# Side-chain changes in a minibinder against a Rieske protein

The target is a Rieske (2Fe-2S) protein from Planctomycetota.

Target sequence: MSDEPFDTGLSAEQLDPERPRPIETPWGVMALYRIDGRVHCVQAFCPHLEGPLFEGSLAGNVITCPWHAWRFDVTTGARVDLFRARFGDAARSLARCDVSVSPRGTLLLRRA

Starting binder sequence: ETRVYLIQRGRVLRALDVETGEERDYRPPKLGEIVRVYVVMEVNGRQRLFIKEVPSEEVAEDIEKAVEELLEEARRAQ

Structure prediction before any mutation:
Amino acid sequence: MSDEPFDTGLSAEQLDPERPRPIETPWGVMALYRIDGRVHCVQAFCPHLEGPLFEGSLAGNVITCPWHAWRFDVTTGARVDLFRARFGDAARSLARCDVSVSPRGTLLLRRA
Amino acid sequence: ETRVYLIQRGRVLRALDVETGEERDYRPPKLGEIVRVYVVMEVNGRQRLFIKEVPSEEVAEDIEKAVEELLEEARRAQ
């Protein structure tokens, strides 16, 4: 039951590479990032103060939260802005899903 | 918990926690750009997401109407 992939019903072609897309999933609101023909999925909101991370600036694999400029690599979920983190805040990473493609061409998510 | 975000081109115009009344980051919208209204609420331990796009050349009351419509829709989903 908890191991069942979630079918988003979306194809990669429906994703704008310049605008990450938030979606409801059984694990909360996640966001889909289309980068260099691959799709990545991480939690939609920043673990700092729940800022809308997916609306931030995306450069390569790195999304910058628009509230406090925390930066995350969306392919791994790892926080990469360690020079701005206070001690104790640096450990937070994004929840992530593995992304695959269903037989009918839709994106499938599985909790990582 | 119910949160409302008003966003324009990645710039947060306003964020509101409906239950506590806590507000963050207020800015007026720029004309000629879409305002996106997001409502995120928890129903039975699951997050729900409601989205509406509003053209910014409309008056401010149209944005408030969109927020009210989304909050009403979210309440019906409970």
């Amino acid at each position: 039951m908890s191991d069942e992939p979630f079918d988003t019903g979306l194809s990669a072609e429906q994703l704008d590479p310049e605008r990450p897309r938030p979606i409801e999933t059984p694990w909360g609101v996640m966001a889909l990032y289309r980068i260099d023909g691959r799709v990545h999925c991480v939690q939609a909101f920043c673990p700092h103060l729940e800022g809308p991370l997916f609306e931030g600036s995306l450069a390569g694999n790195v999304i910058t939260c628009p509230w406090h400029a925390w930066r995350f690599d969306v392919t791994t979920g790892a926080r990469v802005d360690l020079f701005r983190a206070r001690f104790g805040d640096a450990a937070r990473s994004l929840a992530r899903c593995d992304v695959s493609v269903s037989p009918r061409g839709t994106l499938l998510l599985r909790r990582a | 918990e119910t949160r409302v975000y008003l966003i324009q081109r990645g710039r947060v115009l306003r964020a509101l926690d409906v239950e506590t009344g806590e507000e963050r980051d207020y800015r007026p919208p720029k004309l000629g750009e879409i305002v996106r209204v997001y409502v995120v609420m928890e129903v039975n331990g699951r997050q729900r997401l409601f989205i509406k796009e509003v053209p910014s050349e409309e008056v401010a009351e149209d944005i408030e109407k969109a927020v009210e419509e989304l909050l009403e829709e979210a309440r019906r989903a409970q």

All structures and binding effects described here are computed predictions, not measurements.

## The fifth strand and neighboring contacts

When glutamate in place of Arg48 is introduced into the starting binder, which is the first reference, predicted binding is weakened. Arg48, on the fifth strand, forms a salt bridge with target Glu24. The variant has no reliable bound structure, plausibly because two negative charges would now face each other.

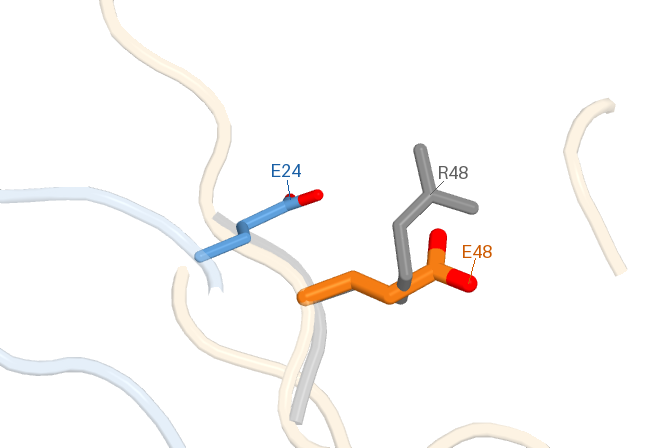
Glutamate in place of Arg48 near target Glu24, with the old side chain gray, the new one orange and target residues blue. These views use one predicted model apiece and draw its polar contacts as dashes; the discussion ignores those that don't recur across predictions.

Predicted binding with lysine in place of Arg48 is essentially unchanged. Lysine keeps both the packing and the salt bridge with target Glu24, suggesting that either positive side chain serves. The reference retains arginine.

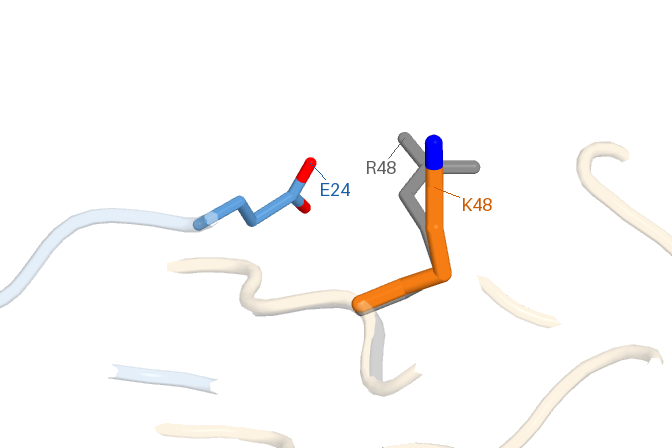
Lysine in place of Arg48, beside target Glu24.

For valine in place of Leu49, the model expects binding to fall. Leu49 rests against target Pro22, Ile23, Glu24 and Val29, and its backbone hydrogen-bonds to Glu24. The variant cannot be placed with confidence; valine may be too short to fill this largely nonpolar patch.

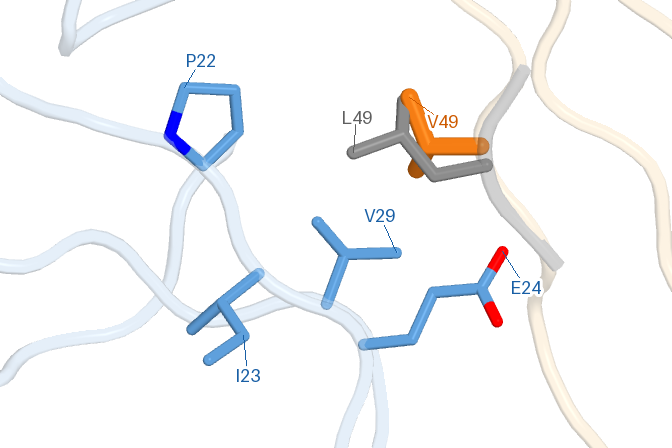
Valine in place of Leu49, with target Pro22, Ile23, Glu24 and Val29.

Once isoleucine in place of Ala15 and phenylalanine in place of Tyr38 are introduced, the design is predicted to bind more weakly. Ala15, on the second strand, touches target Trp67, while Tyr38, on the fourth, lies against target Phe54 and hydrogen-bonds to Glu55. No dependable complex emerges, and either the added bulk or the missing hydroxyl could be responsible.

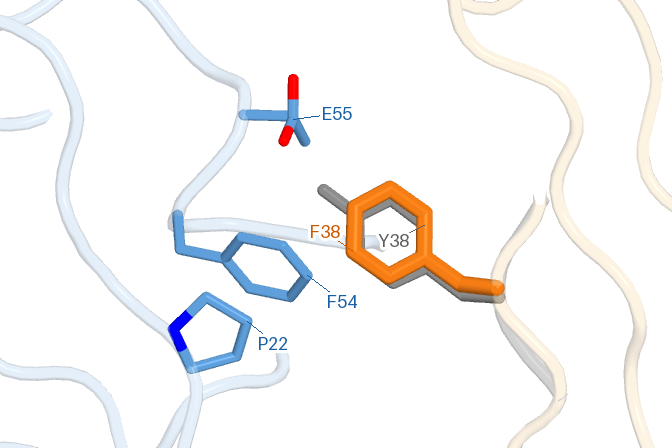
Phenylalanine in place of Tyr38, with target Pro22, Phe54 and Glu55.

With tyrosine in place of Gln47, the computed affinity is lower. This fifth-strand glutamine fits against target Gly28 and Val29 and hydrogen-bonds to the Val29 backbone. A rigid ring may be unable to copy that arrangement, although the variant's binding geometry is uncertain.

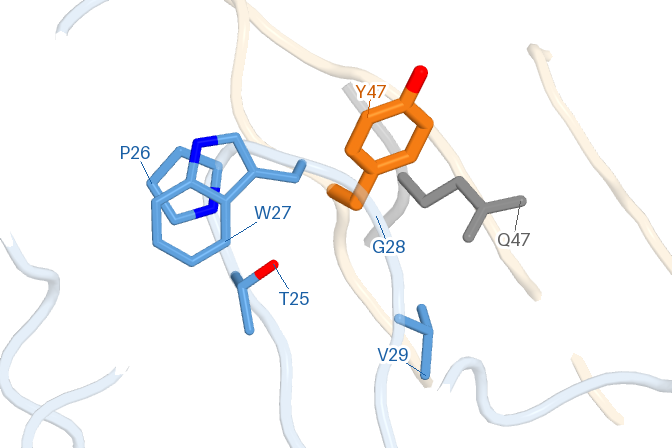
Tyrosine in place of Gln47, along target Thr25 to Val29.

Phenylalanine in place of Arg36, together with lysine in place of Tyr38, seems to diminish predicted affinity. These fourth-strand changes remove a positive charge near target Arg19, but also the ring that meets target Phe54 and Glu55. The variant does not settle convincingly on the target, and the two effects cannot be separated.

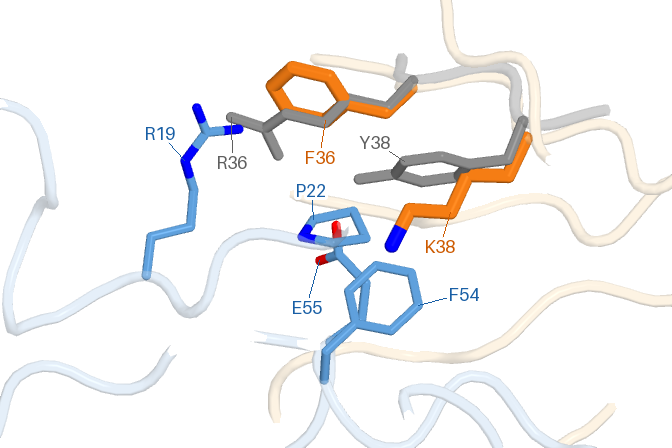
Phenylalanine in place of Arg36 and lysine in place of Tyr38, laid onto the earlier design's pose near target Arg19, Pro22, Phe54 and Glu55.

## The surface around target Trp67 and Pro52

When arginine in place of Ala15 is introduced into the reference, still the starting design, predicted binding is greatly improved. Arginine keeps the contact with target Trp67 and adds a salt bridge to target Glu50, the likely source of the gain. Elsewhere, binder Arg36 gains a salt bridge to target Glu55, and binder Tyr5 loses contact with Trp67. This variant becomes the reference.

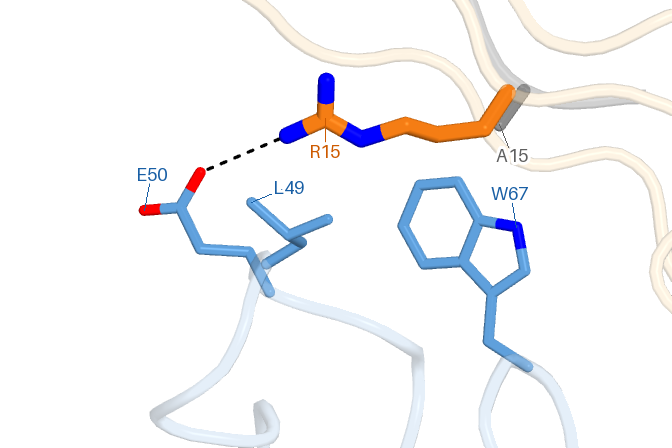
Arginine in place of Ala15, with target Leu49, Glu50 and Trp67.

Modelled binding with tyrosine in place of Arg24 is improved. This third-strand position gives up a hydrogen bond to target His68 but stays against target Trp67, where an aromatic ring may be the better partner. Binder Arg15 also gains a hydrogen bond to the backbone of target Glu50. The change is kept.

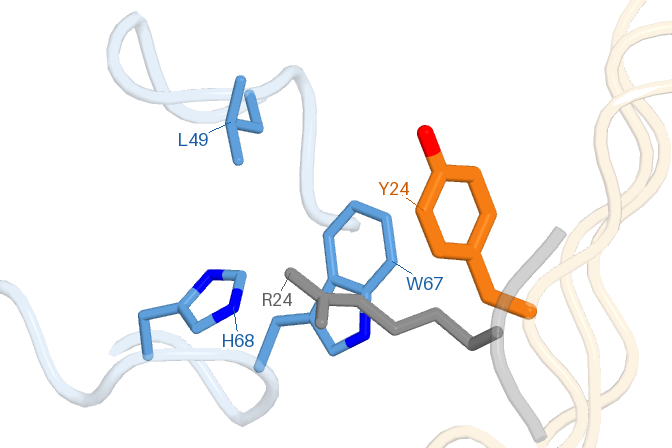
Tyrosine in place of Arg24, with target Leu49, Trp67 and His68.

For valine in place of Ile7, isoleucine in place of Val12 and serine in place of Asp25, the model expects binding to rise. On the first strand, Val7 still meets target Glu55 but no longer Pro52. On the second, the larger Ile12 reaches target Pro66 as well as Pro52 and Trp67. Position 25 makes no consistent contact before or after. Fuller nonpolar packing may help, but no change is isolated, and all three carry forward.

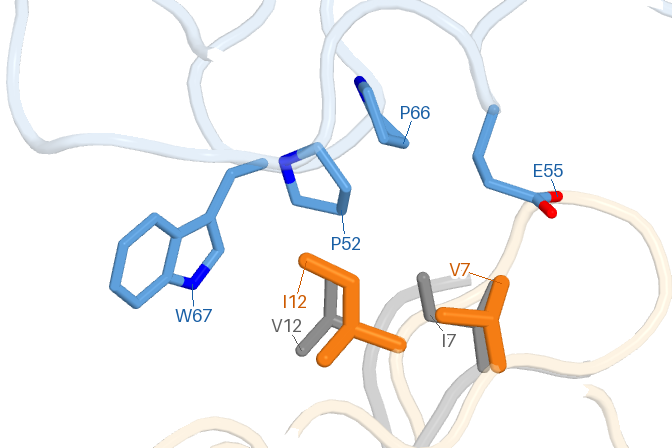
Isoleucine in place of Val12 and valine in place of Ile7, with target Pro52, Glu55, Pro66 and Trp67.

Once phenylalanine in place of Ile12 and lysine in place of Arg36 are introduced, the design becomes a weaker binder in the prediction. Phe12 touches the same target residues as isoleucine, and Lys36 preserves the salt bridge to target Glu55, so the local contacts do not explain the decline. Binder Glu53 does lose its salt bridge to target Arg19, which may contribute. Neither change is kept.

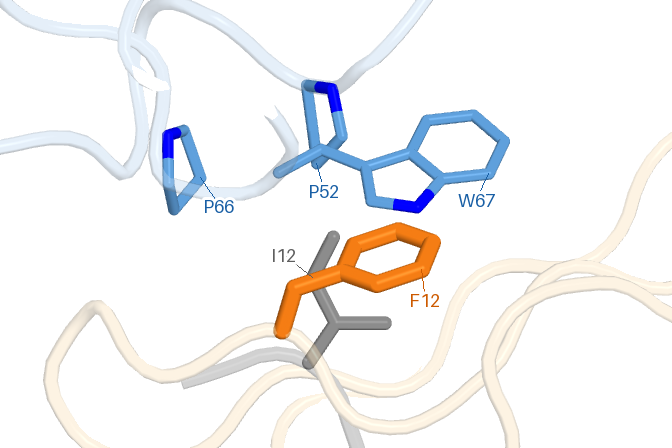
Phenylalanine in place of Ile12, with target Pro52, Pro66 and Trp67.

Combining tryptophan in place of Tyr5, histidine in place of Val7 and valine in place of Gly10 seems to diminish predicted affinity sharply. First-strand Tyr5 lies against target Phe45 and Pro52 and hydrogen-bonds to the Glu50 backbone. Val7 meets target Glu55, while Gly10, in a loop, only grazes target Glu55 and Pro66. The variant yields no trustworthy complex, perhaps because the larger side chains crowd this surface, and the reference stands.

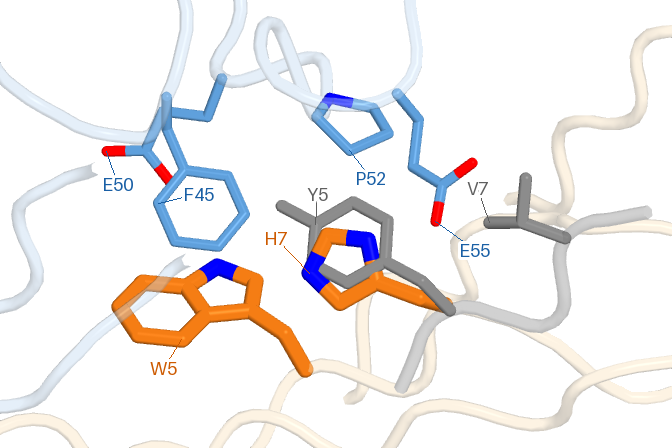
Tryptophan in place of Tyr5 and histidine in place of Val7, laid onto the earlier design's pose near target Phe45, Glu50, Pro52 and Glu55.

## Charged contacts and the nonpolar patches beside them

When glycine in place of Glu1 and valine in place of Glu23 are introduced, predicted binding is improved. Glu1, at the binder's amino terminus, sits near target Glu50, so its removal plausibly relieves repulsion. Neither Gly1 nor either residue at third-strand position 23 makes a lasting target contact. Their separate contributions are unknown, and both changes enter the reference.

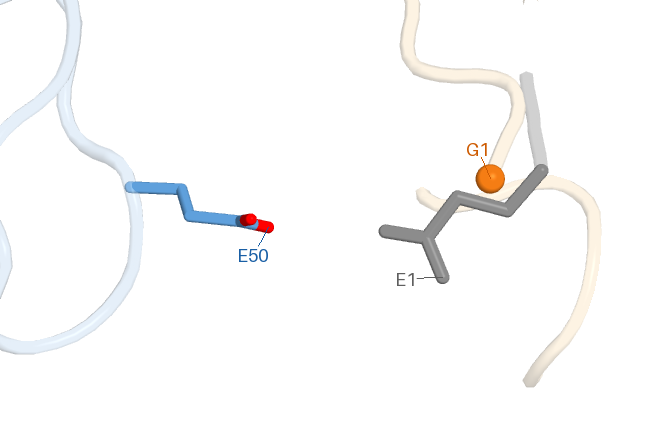
Glycine in place of Glu1, near target Glu50.

Predicted binding with leucine in place of Arg36 is greatly reduced. Arg36 lies against target Arg19 despite their shared charge, whereas leucine only brushes target Glu55, and binder Arg9 now comes close to Arg19. Arg36 bridges to Glu55 in some earlier models, so its reach and charge may outweigh the repulsion. Arginine stays.

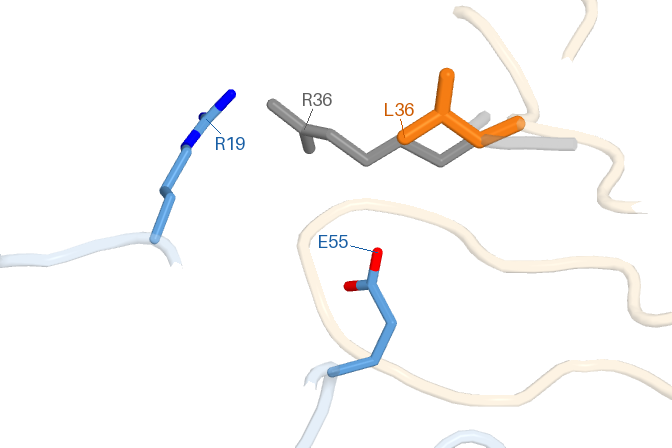
Leucine in place of Arg36, with target Arg19 and Glu55.

For leucine in place of Ile12, glutamine in place of Val40 and isoleucine in place of Leu49, the model expects binding to fall steeply. The changes alter side-chain branching at the target's Pro52 and Trp67 patch and its Pro22 and Val29 patch, and put a polar group on the fourth strand where valine meets target Phe45. With no credible bound arrangement, the cause remains unresolved, and none is kept.

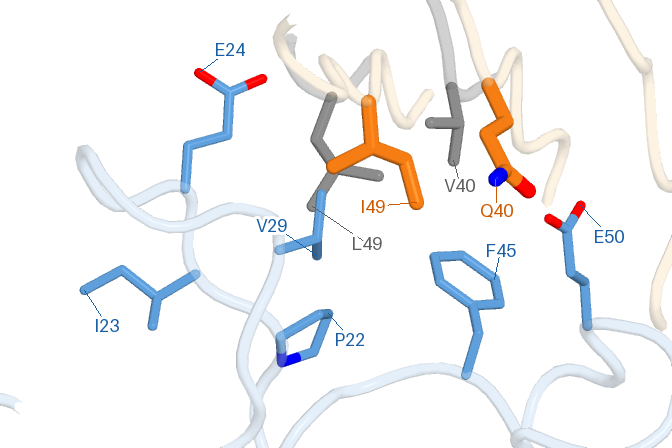
Isoleucine in place of Leu49 and glutamine in place of Val40, with target Pro22 to Glu24, Val29, Phe45 and Glu50.

Once methionine in place of Arg3 is introduced, the design is expected to bind less tightly. Arg3, on the first strand, rests against target Glu50 and forms a salt bridge with it. Neutral methionine scarcely reaches Glu50, which points to the lost charge pair as the cause.

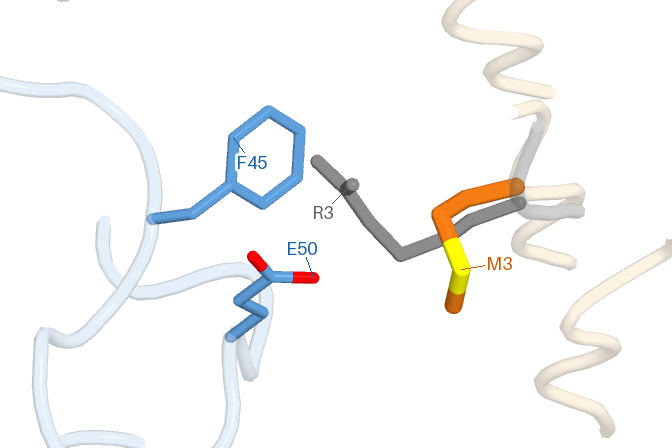
Methionine in place of Arg3, with target Phe45 and Glu50.

With histidine in place of Val40, the computed affinity is about the same. Histidine still meets target Phe45, which binder Leu49 now also touches. That may be offset by packing lost between binder Tyr38, Gln47 and Leu49 and target Pro22, Val29 and Glu24, respectively. The reference keeps valine.

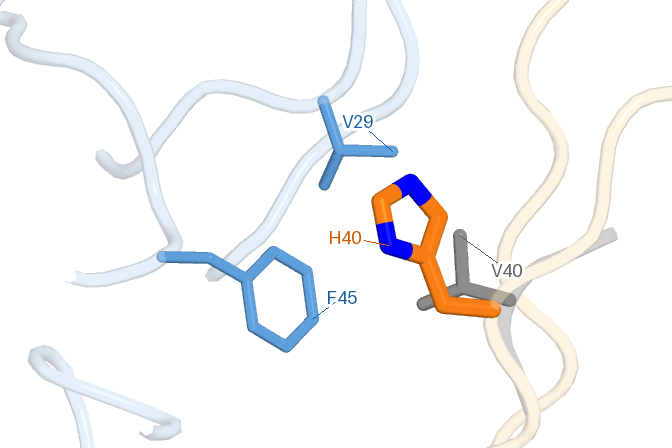
Histidine in place of Val40, with target Val29 and Phe45.

Methionine in place of Arg3, paired with tryptophan in place of Tyr24, seems to diminish predicted affinity greatly. The salt bridge from position 3 to target Glu50 is again lost, while Trp24 remains against target Trp67. The drop exceeds that for methionine alone, suggesting an added cost from tryptophan that its contacts do not explain. Neither change is adopted.

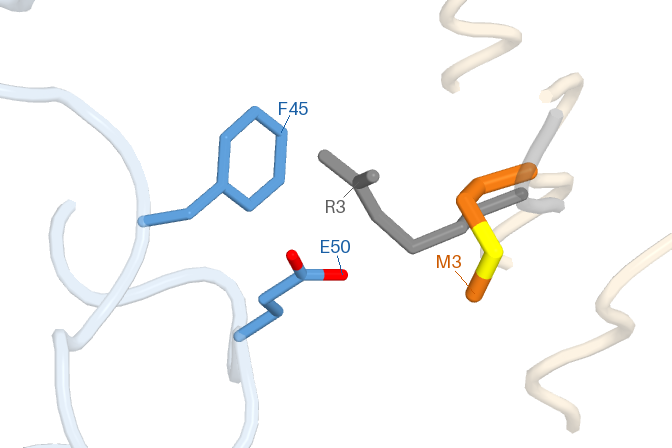
Methionine in place of Arg3 in the paired variant, with target Phe45 and Glu50.

When isoleucine in place of Val7 is introduced, predicted binding is left essentially unchanged. Isoleucine regains target Pro52 while keeping Glu55. This suggests that the earlier gain involving Val7 owes more to Ile12 or Ser25. Valine remains.

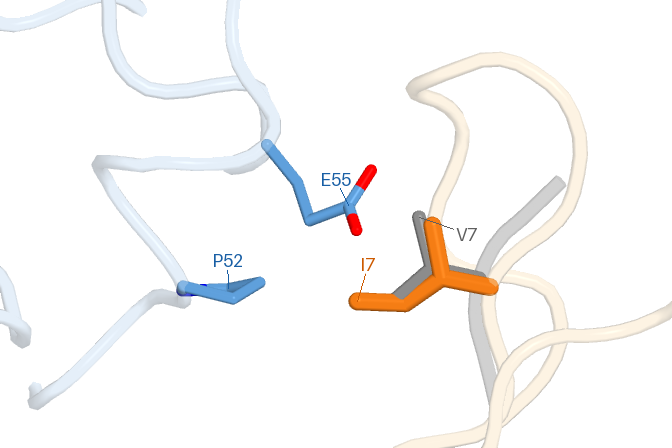
Isoleucine in place of Val7, with target Pro52 and Glu55.

## The whole interface

The best design carries Gly1, Val7, Ile12, Arg15, Val23, Tyr24 and Ser25. It is predicted to bind far better than the starting design, with a confidently modelled interface.

Final binder sequence: GTRVYLVQRGRILRRLDVETGEVYSYRPPKLGEIVRVYVVMEVNGRQRLFIKEVPSEEVAEDIEKAVEELLEEARRAQ

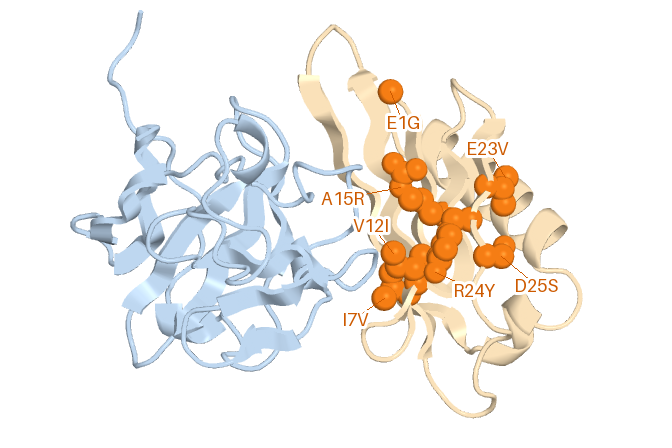
The final complex, with the target pale blue, the binder pale orange and side chains that differ from the start as orange spheres.

The predictions favor positive binder side chains facing the target's glutamates: arginines at positions 3 and 15 for Glu50, and arginine or lysine at 48 for Glu24. They also favor keeping Arg36, even beside target Arg19, which pairs with binder Glu53.

For packing, the favored design sets Tyr24 and Ile12 against target Trp67, and Leu49 and Gln47 against the patch around target Val29. Binder Tyr5 and Tyr38 combine ring contacts with hydrogen bonds, although they, like Ile12, are changed only alongside other positions. Position 7 accepts valine or isoleucine, and position 40 valine or histidine.

The predictions argue against acidic side chains near target Glu24 and probably Glu50, and against nonpolar replacements for binder Arg3 or Arg36. They also disfavor shortening binder Leu49, placing a bulky ring at 47 and, less certainly, enlarging the side chains at 5, 12 or 24 beyond those of the final design.